# Shaping a nanobody for a Bacillales protein

The target is a 5-bromo-4-chloroindolyl phosphate hydrolysis family protein from Bacillales, or possibly one domain of it.

Target sequence: DYRYVQSQLHHAHTKIRTILKSFINIRSIKDFRQVNDIYRISRSIHTSIKQRPAMFFKVESFFYSHLDNALNLVDSYTRLARMPRKSQDEKLKLEQTRITLDEIKRTLIAGLKRLNEEDYERLDVEIELNRLEQQRRHNN

Starting nanobody: QVQLQESGGGLVQAGGSLRLSCVASGRTSGLDVFVWFRQAPGKERKFVAAIRRGETDYAESVKGRFTISRDNAKNTVHLQMNSLKPEDTAVYYCHSIDVREEEEYWGKGTQVTVSS

Co-folded model of the target and the binder:
Amino acid sequence: DYRYVQSQLHHAHTKIRTILKSFINIRSIKDFRQVNDIYRISRSIHTSIKQRPAMFFKVESFFYSHLDNALNLVDSYTRLARMPRKSQDEKLKLEQTRITLDEIKRTLIAGLKRLNEEDYERLDVEIELNRLEQQRRHNN
Amino acid sequence: QVQLQESGGGLVQAGGSLRLSCVASGRTSGLDVFVWFRQAPGKERKFVAAIRRGETDYAESVKGRFTISRDNAKNTVHLQMNSLKPEDTAVYYCHSIDVREEEEYWGKGTQVTVSS
């Protein structure tokens, strides 16, 4: 049980380092920001389970699928974003991938919230305040 | 190793200005991006601004009020904060990443307090 969790932590660490390596392929500061958020949240989940292995059952899907999805989408997105002279279809696929990256980020946040309930109630409020602030500026 | 050190925080009235600095020292050749984050009491660190190779980005809540800039010769990044609001009260952290060494770096933070 402990050895199994340690194996999962090792594999996840390798994947998180691969996300870190993708920054060399990022040209846009906005893309850096998005990928950095995914990296930091993944790192936080990893660190939390390393410190509290008994909590692994709360975020099994992170280790089994979500981190892989994040890694693959980041890799695909950064390669597509760097392509010159994109067709309309390629631009649509790039935007869809960006939207999917935001969905993955929210899924990762939900996982981190399950590990530390008090801190994530505070984070959710902050995210909502930023969304409302952006909405307020757009409505004026 | 790399050390990041923030300075320039303090107490200021709403509507005032502050200029934060982040000095990078050590083996800094791999650092090409700098990010300011802030953390209000009881909250997670939140993105404020970033600079990479002259390109900048800002959180919507600070756009038009804050300006990030970089002095490559001195390995220093600045955050000029104008029209400060009580909502800007936080510890401000400098962050950077060295991709080749696969390391991320954080400063200790500097407190900014904006009174109403």

The site is mostly helical, with a loop at target residues Ile26, Arg27 and Ser28. The target offers hydrophobic surface at Leu20, Phe23, Ile24, Ile29 and Phe32, and positive charge at Arg17, Lys21, Arg27, Lys30, Arg33, Arg40 and Arg43. The nanobody meets it with all three CDR loops and part of its framework.

Numbering is sequential along each chain, with no antibody scheme applied. Every structure and binding outcome here is computed, and none is measured.

## 1. I51G and E55L

What happens when CDR2 takes both I51G and E55L?

Prediction: The pair is expected to be severely damaging, leaving no reliable binding pose. Binder Glu55 originally lies against target Ser28 and Ile29 and hydrogen-bonds to the Ile29 backbone, which a leucine side chain cannot do. Binder Ile51 hardly reaches the target, but glycine could loosen CDR2, so either mutation may contribute.

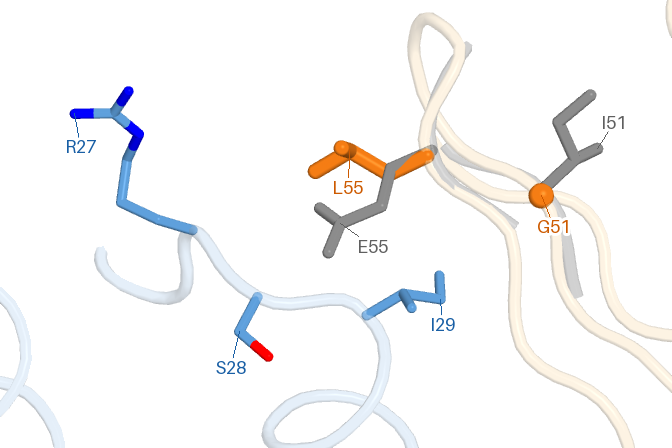
E55L and I51G on the parent pose near target Arg27, Ser28 and Ile29, with old side chains gray, new ones orange and target residues blue. Only one of the repeated predictions is pictured each time, with dashes for its possible hydrogen bonds; only those that persist from model to model count as bonds in the text.

## 2. D57S

How does CDR2 respond to D57S?

Prediction: This mutation is modelled as highly damaging. Binder Asp57 forms salt bridges with target Lys30 and Arg33, whereas serine keeps only the packing against target Ile29. A negative charge probably matters beside this basic patch.

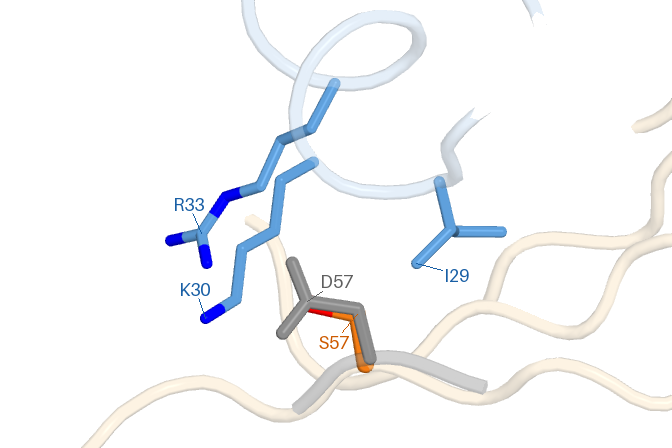
D57S beside target Ile29, Lys30 and Arg33.

## 3. V33K and R52Y

What follows from V33K in CDR1 with R52Y in CDR2?

Prediction: A strongly damaging effect is computed, along with a different pose. Binder position 33 trades packing against target Phe32 for hydrogen bonds to the target backbone at Phe23 and Ile26. Position 52 gives up its bond to the target Ile26 backbone and instead meets target Leu20, Phe23 and Ile24. New contacts need not make a better interface, and lysine may be ill-suited to this hydrophobic spot.

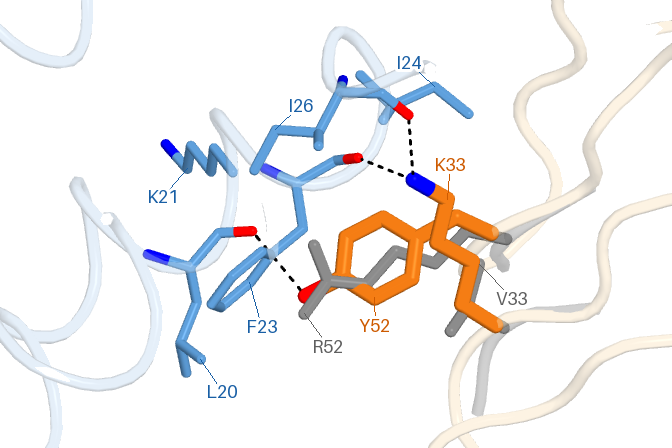
R52Y and V33K in the new pose, with target Leu20, Phe23, Ile24 and Ile26.

## 4. V33P, E55N, D57N and R100E

What if V33P, E55N, D57N and R100E alter all three CDRs?

Prediction: The variant is predicted to be very damaging, and no convincing complex emerges. The asparagines remove the negative charges facing target Ile29, Lys30 and Arg33, while proline may distort CDR1 beside target Phe32. Binder Arg100 has no steady contact to lose, but the individual effects cannot be separated.

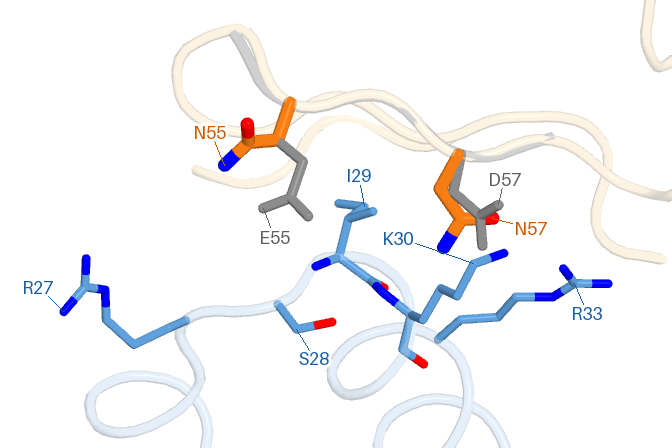
D57N and E55N on the parent pose, near target Ile29, Lys30 and Arg33.

## 5. V33P, E55D, D57V and R100L

How do the same positions fare with V33P, E55D, D57V and R100L?

Prediction: Again the expected effect is severely damaging, with the pose uncertain. Binder Asp55 keeps its charge but may be too short to reach the target Ile29 backbone, and Val57 cannot form salt bridges. The CDR1 proline remains another possible cause.

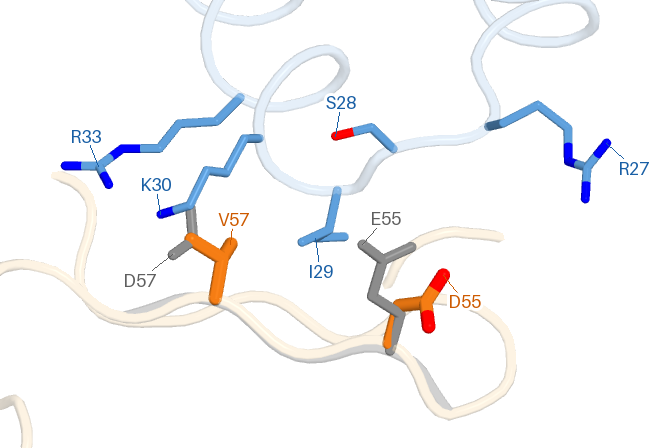
D57V and E55D on the parent pose, near target Ile29, Lys30 and Arg33.

## 6. A50F and E103M

What comes of A50F in CDR2 with E103M in CDR3?

Prediction: These mutations are modelled as damaging. Binder Ala50 rests on target Ile29, whereas Phe50 meets target Phe32 in a shifted pose. Some contacts appear elsewhere, but binder Glu55 loses its hold on target Ile29, and Asp57 its salt bridge to target Lys30. Binder position 103 only grazes the target either way, so the bulky ring is a plausible, unproven cause.

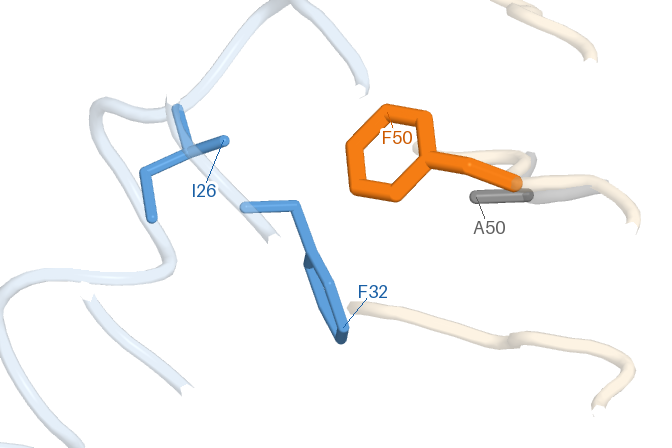
A50F in the new pose, with target Ile26 and Phe32.

## 7. E55F, A59Y, H95N and I97N

Where do E55F and A59Y in CDR2, plus H95N and I97N in CDR3, lead?

Prediction: The set is computed to be highly damaging, and the binder cannot be placed reliably. Binder Ala59 and His95 make only marginal contact beforehand. Likelier costs are losing the Glu55 hydrogen bond and putting a polar side chain where Ile97 covers target Leu20, Phe23 and Phe32.

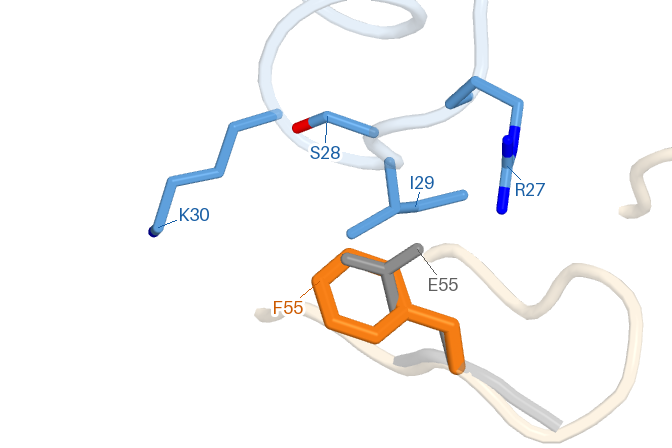
E55F on the parent pose, beside target Arg27 through Lys30.

## 8. A50I and V99W

What does enlarging two hydrophobic residues through A50I and V99W do?

Prediction: It is predicted to be strongly damaging, with no dependable pose. In the parent sequence, Ala50 in CDR2 already touches target Ile29, and Val99 in CDR3 touches target Phe23 and Ile24. Either place may lack room for more bulk.

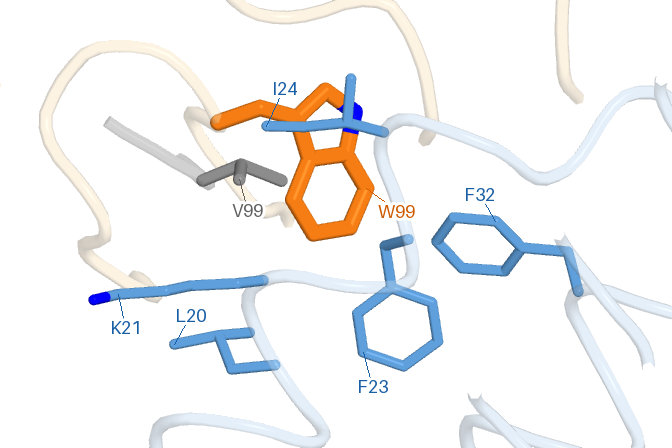
V99W near target Leu20, Phe23, Ile24 and Phe32.

## 9. R52L

What is the effect of R52L alone in CDR2?

Prediction: Leucine is predicted to be advantageous. Binder position 52 exchanges a hydrogen bond to the target Ile26 backbone for packing against target Ser28 and Ile29. An uncharged, hydrophobic side chain plausibly suits that isoleucine and its basic surroundings. Elsewhere, binder Glu104 gains a hydrogen bond to target Tyr39 and a salt bridge to target Arg40, while binder Asp57 loses its bridge to target Lys30. This variant becomes the parent sequence.

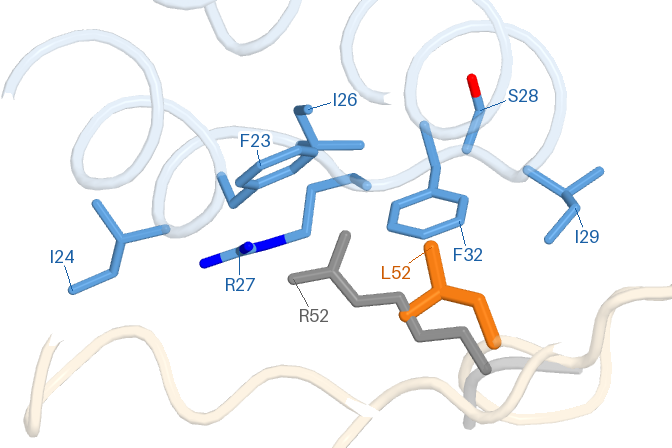
R52L beside target Ile26, Arg27, Ser28 and Ile29.

## 10. H95E

How does an added acid, H95E in CDR3, fare?

Prediction: The modelled effect is damaging. Binder His95 brushes target Asn36 and Arg40, while glutamate brushes only Asn36 and forms no salt bridge. The cost may be indirect, since binder Ile97 loses its packing with target Leu20, and Glu104 its bridge to target Arg40.

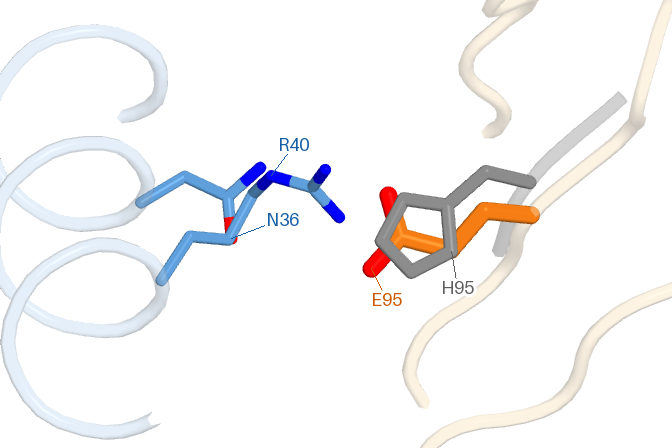
H95E with target Asn36 and Arg40.

## 11. E55Y, I97N, V99I and E104G

What happens when E55Y in CDR2 joins I97N, V99I and E104G in CDR3?

Prediction: Together they are expected to be severely damaging, yielding no trustworthy pose. Glycine removes the binder side chain that engages target Tyr39, Arg40 and Arg43. The other mutations alter residues facing target Ile29, Leu20, Phe23 and Ile24, so several anchors may fail together.

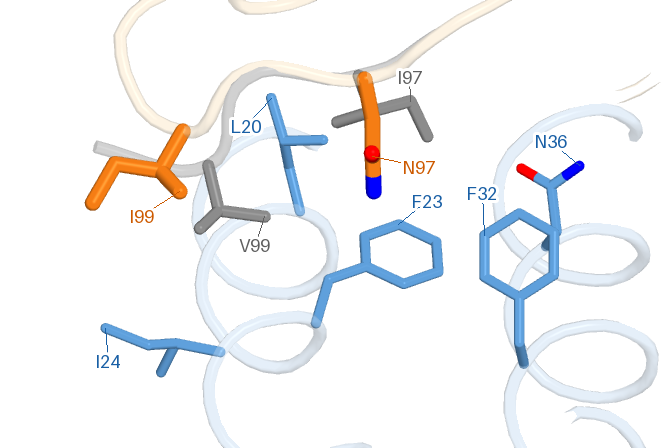
I97N and V99I on the parent pose, near target Leu20, Phe23 and Ile24.

## 12. E55F

What does E55F in CDR2 do by itself?

Prediction: Even alone, it is computed to be highly damaging, and the pose becomes unreliable. Phenylalanine could in principle pack against target Ile29, but its ring cannot replace glutamate's hydrogen bond to that residue's backbone. This suggests that the bond, or glutamate's slimmer shape, is important.

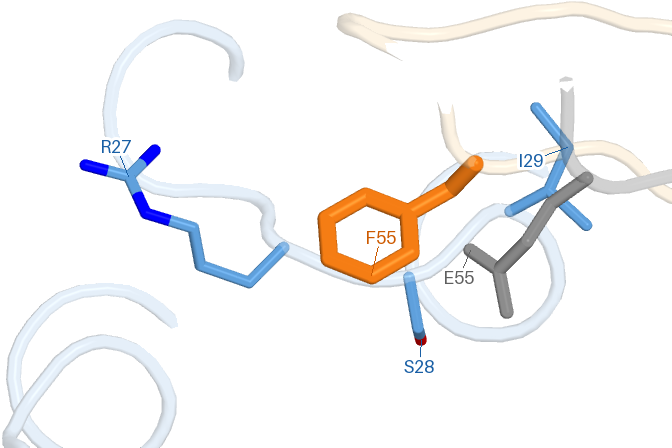
E55F beside target Arg27, Ser28 and Ile29.

## 13. V33T, V35T, L52G and V99P

What results from V33T and V35T in CDR1, L52G in CDR2 and V99P in CDR3?

Prediction: The combination is modelled as advantageous. Binder Thr33 still packs against target Phe32, and Pro99 against target Phe23 and Ile24, although Thr35 and Gly52 now only skim the surface. Binder Arg100 gains contact with target Ile24, Glu103 forms a salt bridge with target Arg17, and Arg53 no longer sits close to the like-charged target Arg27.

Proline may hold CDR3 in a useful shape, but no mutation is isolated here. All four pass into the parent sequence.

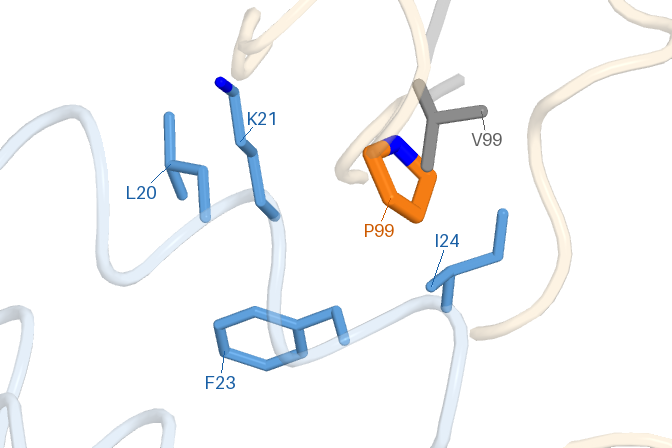
V99P with target Leu20, Lys21, Phe23 and Ile24.

## 14. G52L and E104D

What if G52L returns leucine to CDR2 while E104D shortens an acid in CDR3?

Prediction: An advantageous result is expected. Binder Leu52 lies along target Arg27, Ser28 and Ile29, where glycine offers little. Binder Asp104 keeps the hydrogen bond and packing with target Tyr39 and the salt bridge to target Arg43, but not the one to Arg40.

Binder Ala50 moves from target Ile29 to Phe32, binder Ile97 leaves that phenylalanine, and binder Arg53 again approaches target Arg27. Restored loop packing may explain the gain, though the two effects are not separated. Both mutations join the parent sequence.

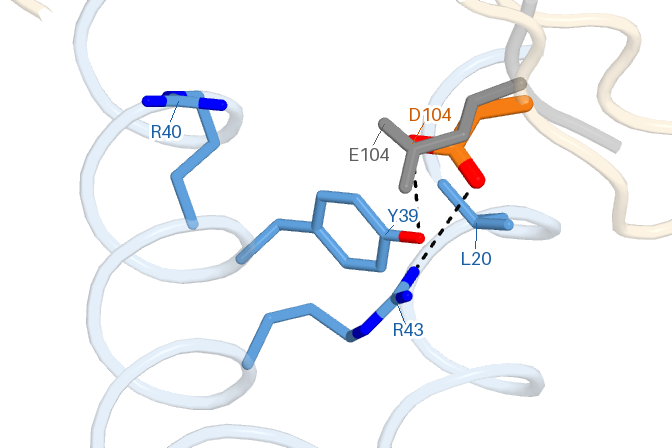
E104D near target Tyr39, Arg40 and Arg43.

## 15. R53H

How does the binder respond to R53H in CDR2?

Prediction: Histidine is predicted to be tolerated, with essentially no change. Binder Arg53 packs against target Arg27 despite their like charges, whereas His53 makes no lasting contact. Lost packing and relieved repulsion may cancel. The parent sequence keeps arginine.

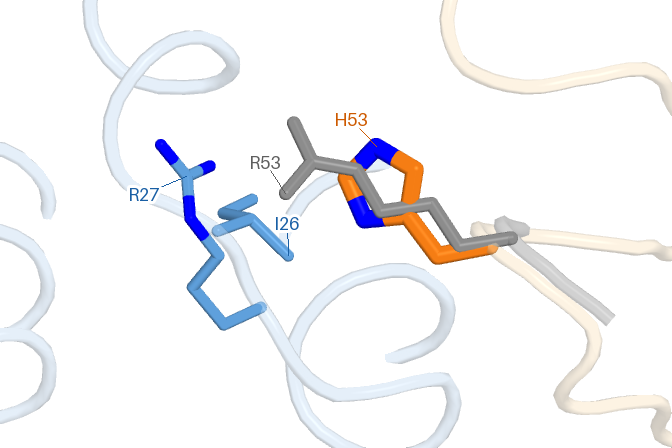
R53H beside target Ile26 and Arg27.

## 16. I51Y, E101P, E103Y and D104Y

What do I51Y in CDR2 and E101P, E103Y and D104Y in CDR3 bring?

Prediction: They are computed to be very damaging, and the pose shifts. Binder position 101 loses its backbone hydrogen bond to target Arg17, while positions 103 and 104 lose salt bridges to target Arg17 and Arg43. Binder Tyr104 packs against target Leu20, Tyr39 and Arg40 and hydrogen-bonds to target Asn36, but this apparently cannot make up for the missing acids. Binder position 51 stays marginal.

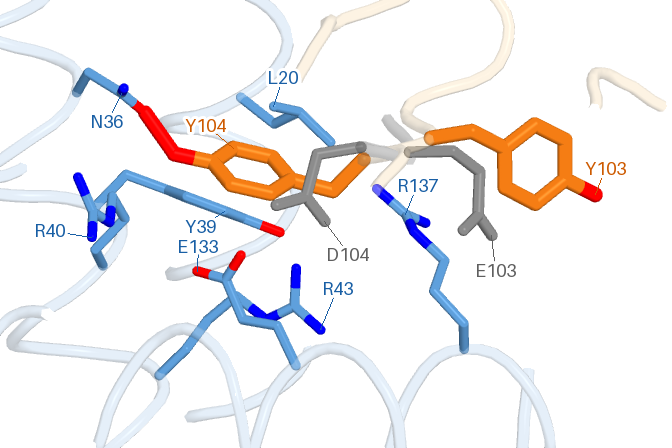
D104Y and E103Y in the new pose, near target Leu20, Asn36, Tyr39, Arg40 and Arg43.

## What the predictions favor

The best design is variant 14, which differs from the start by V33T, V35T, R52L, V99P and E104D. It is predicted to bind far better than the starting nanobody, through a confidently modelled interface.

Final sequence: QVQLQESGGGLVQAGGSLRLSCVASGRTSGLDTFTWFRQAPGKERKFVAAILRGETDYAESVKGRFTISRDNAKNTVHLQMNSLKPEDTAVYYCHSIDPREEEDYWGKGTQVTVSS

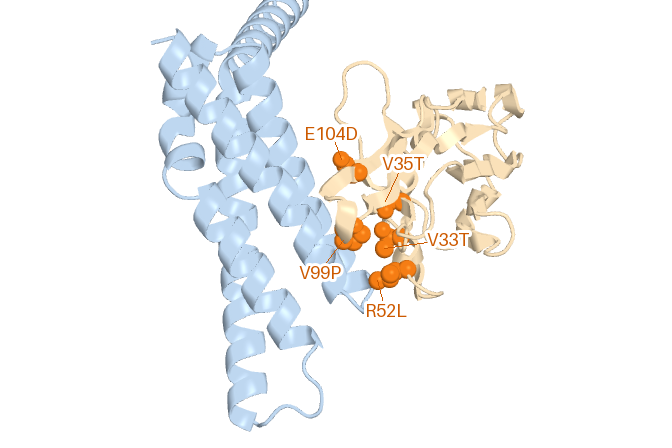
The final complex, with the target pale blue, the binder pale orange and side chains that differ from the start as orange spheres.

In CDR2, the predictions favor Glu55 bonding to the target Ile29 backbone, Asp57 pairing with target Arg33, and hydrophobic Leu52 along the target loop. Over the target's Leu20, Phe23, Ile24 and Phe32, they favor modestly sized binder residues: Thr33, Ala50, Ile97 and Pro99.

They also favor an acidic binder stretch from Glu101 to Asp104, facing target Arg17, Lys21, Tyr39 and Arg43. The framework aromatics Phe37, Phe47 and Trp106 rest against target Arg33 or Arg40, though no variant tests them.

The predictions argue against replacing binder Glu55 or Asp57, or adding an acid at position 95. Less certainly, because these mutations come in groups, they discourage bulk at binder positions 50 and 99, lysine or proline at 33, a polar residue at 97, and removal of the CDR3 acids.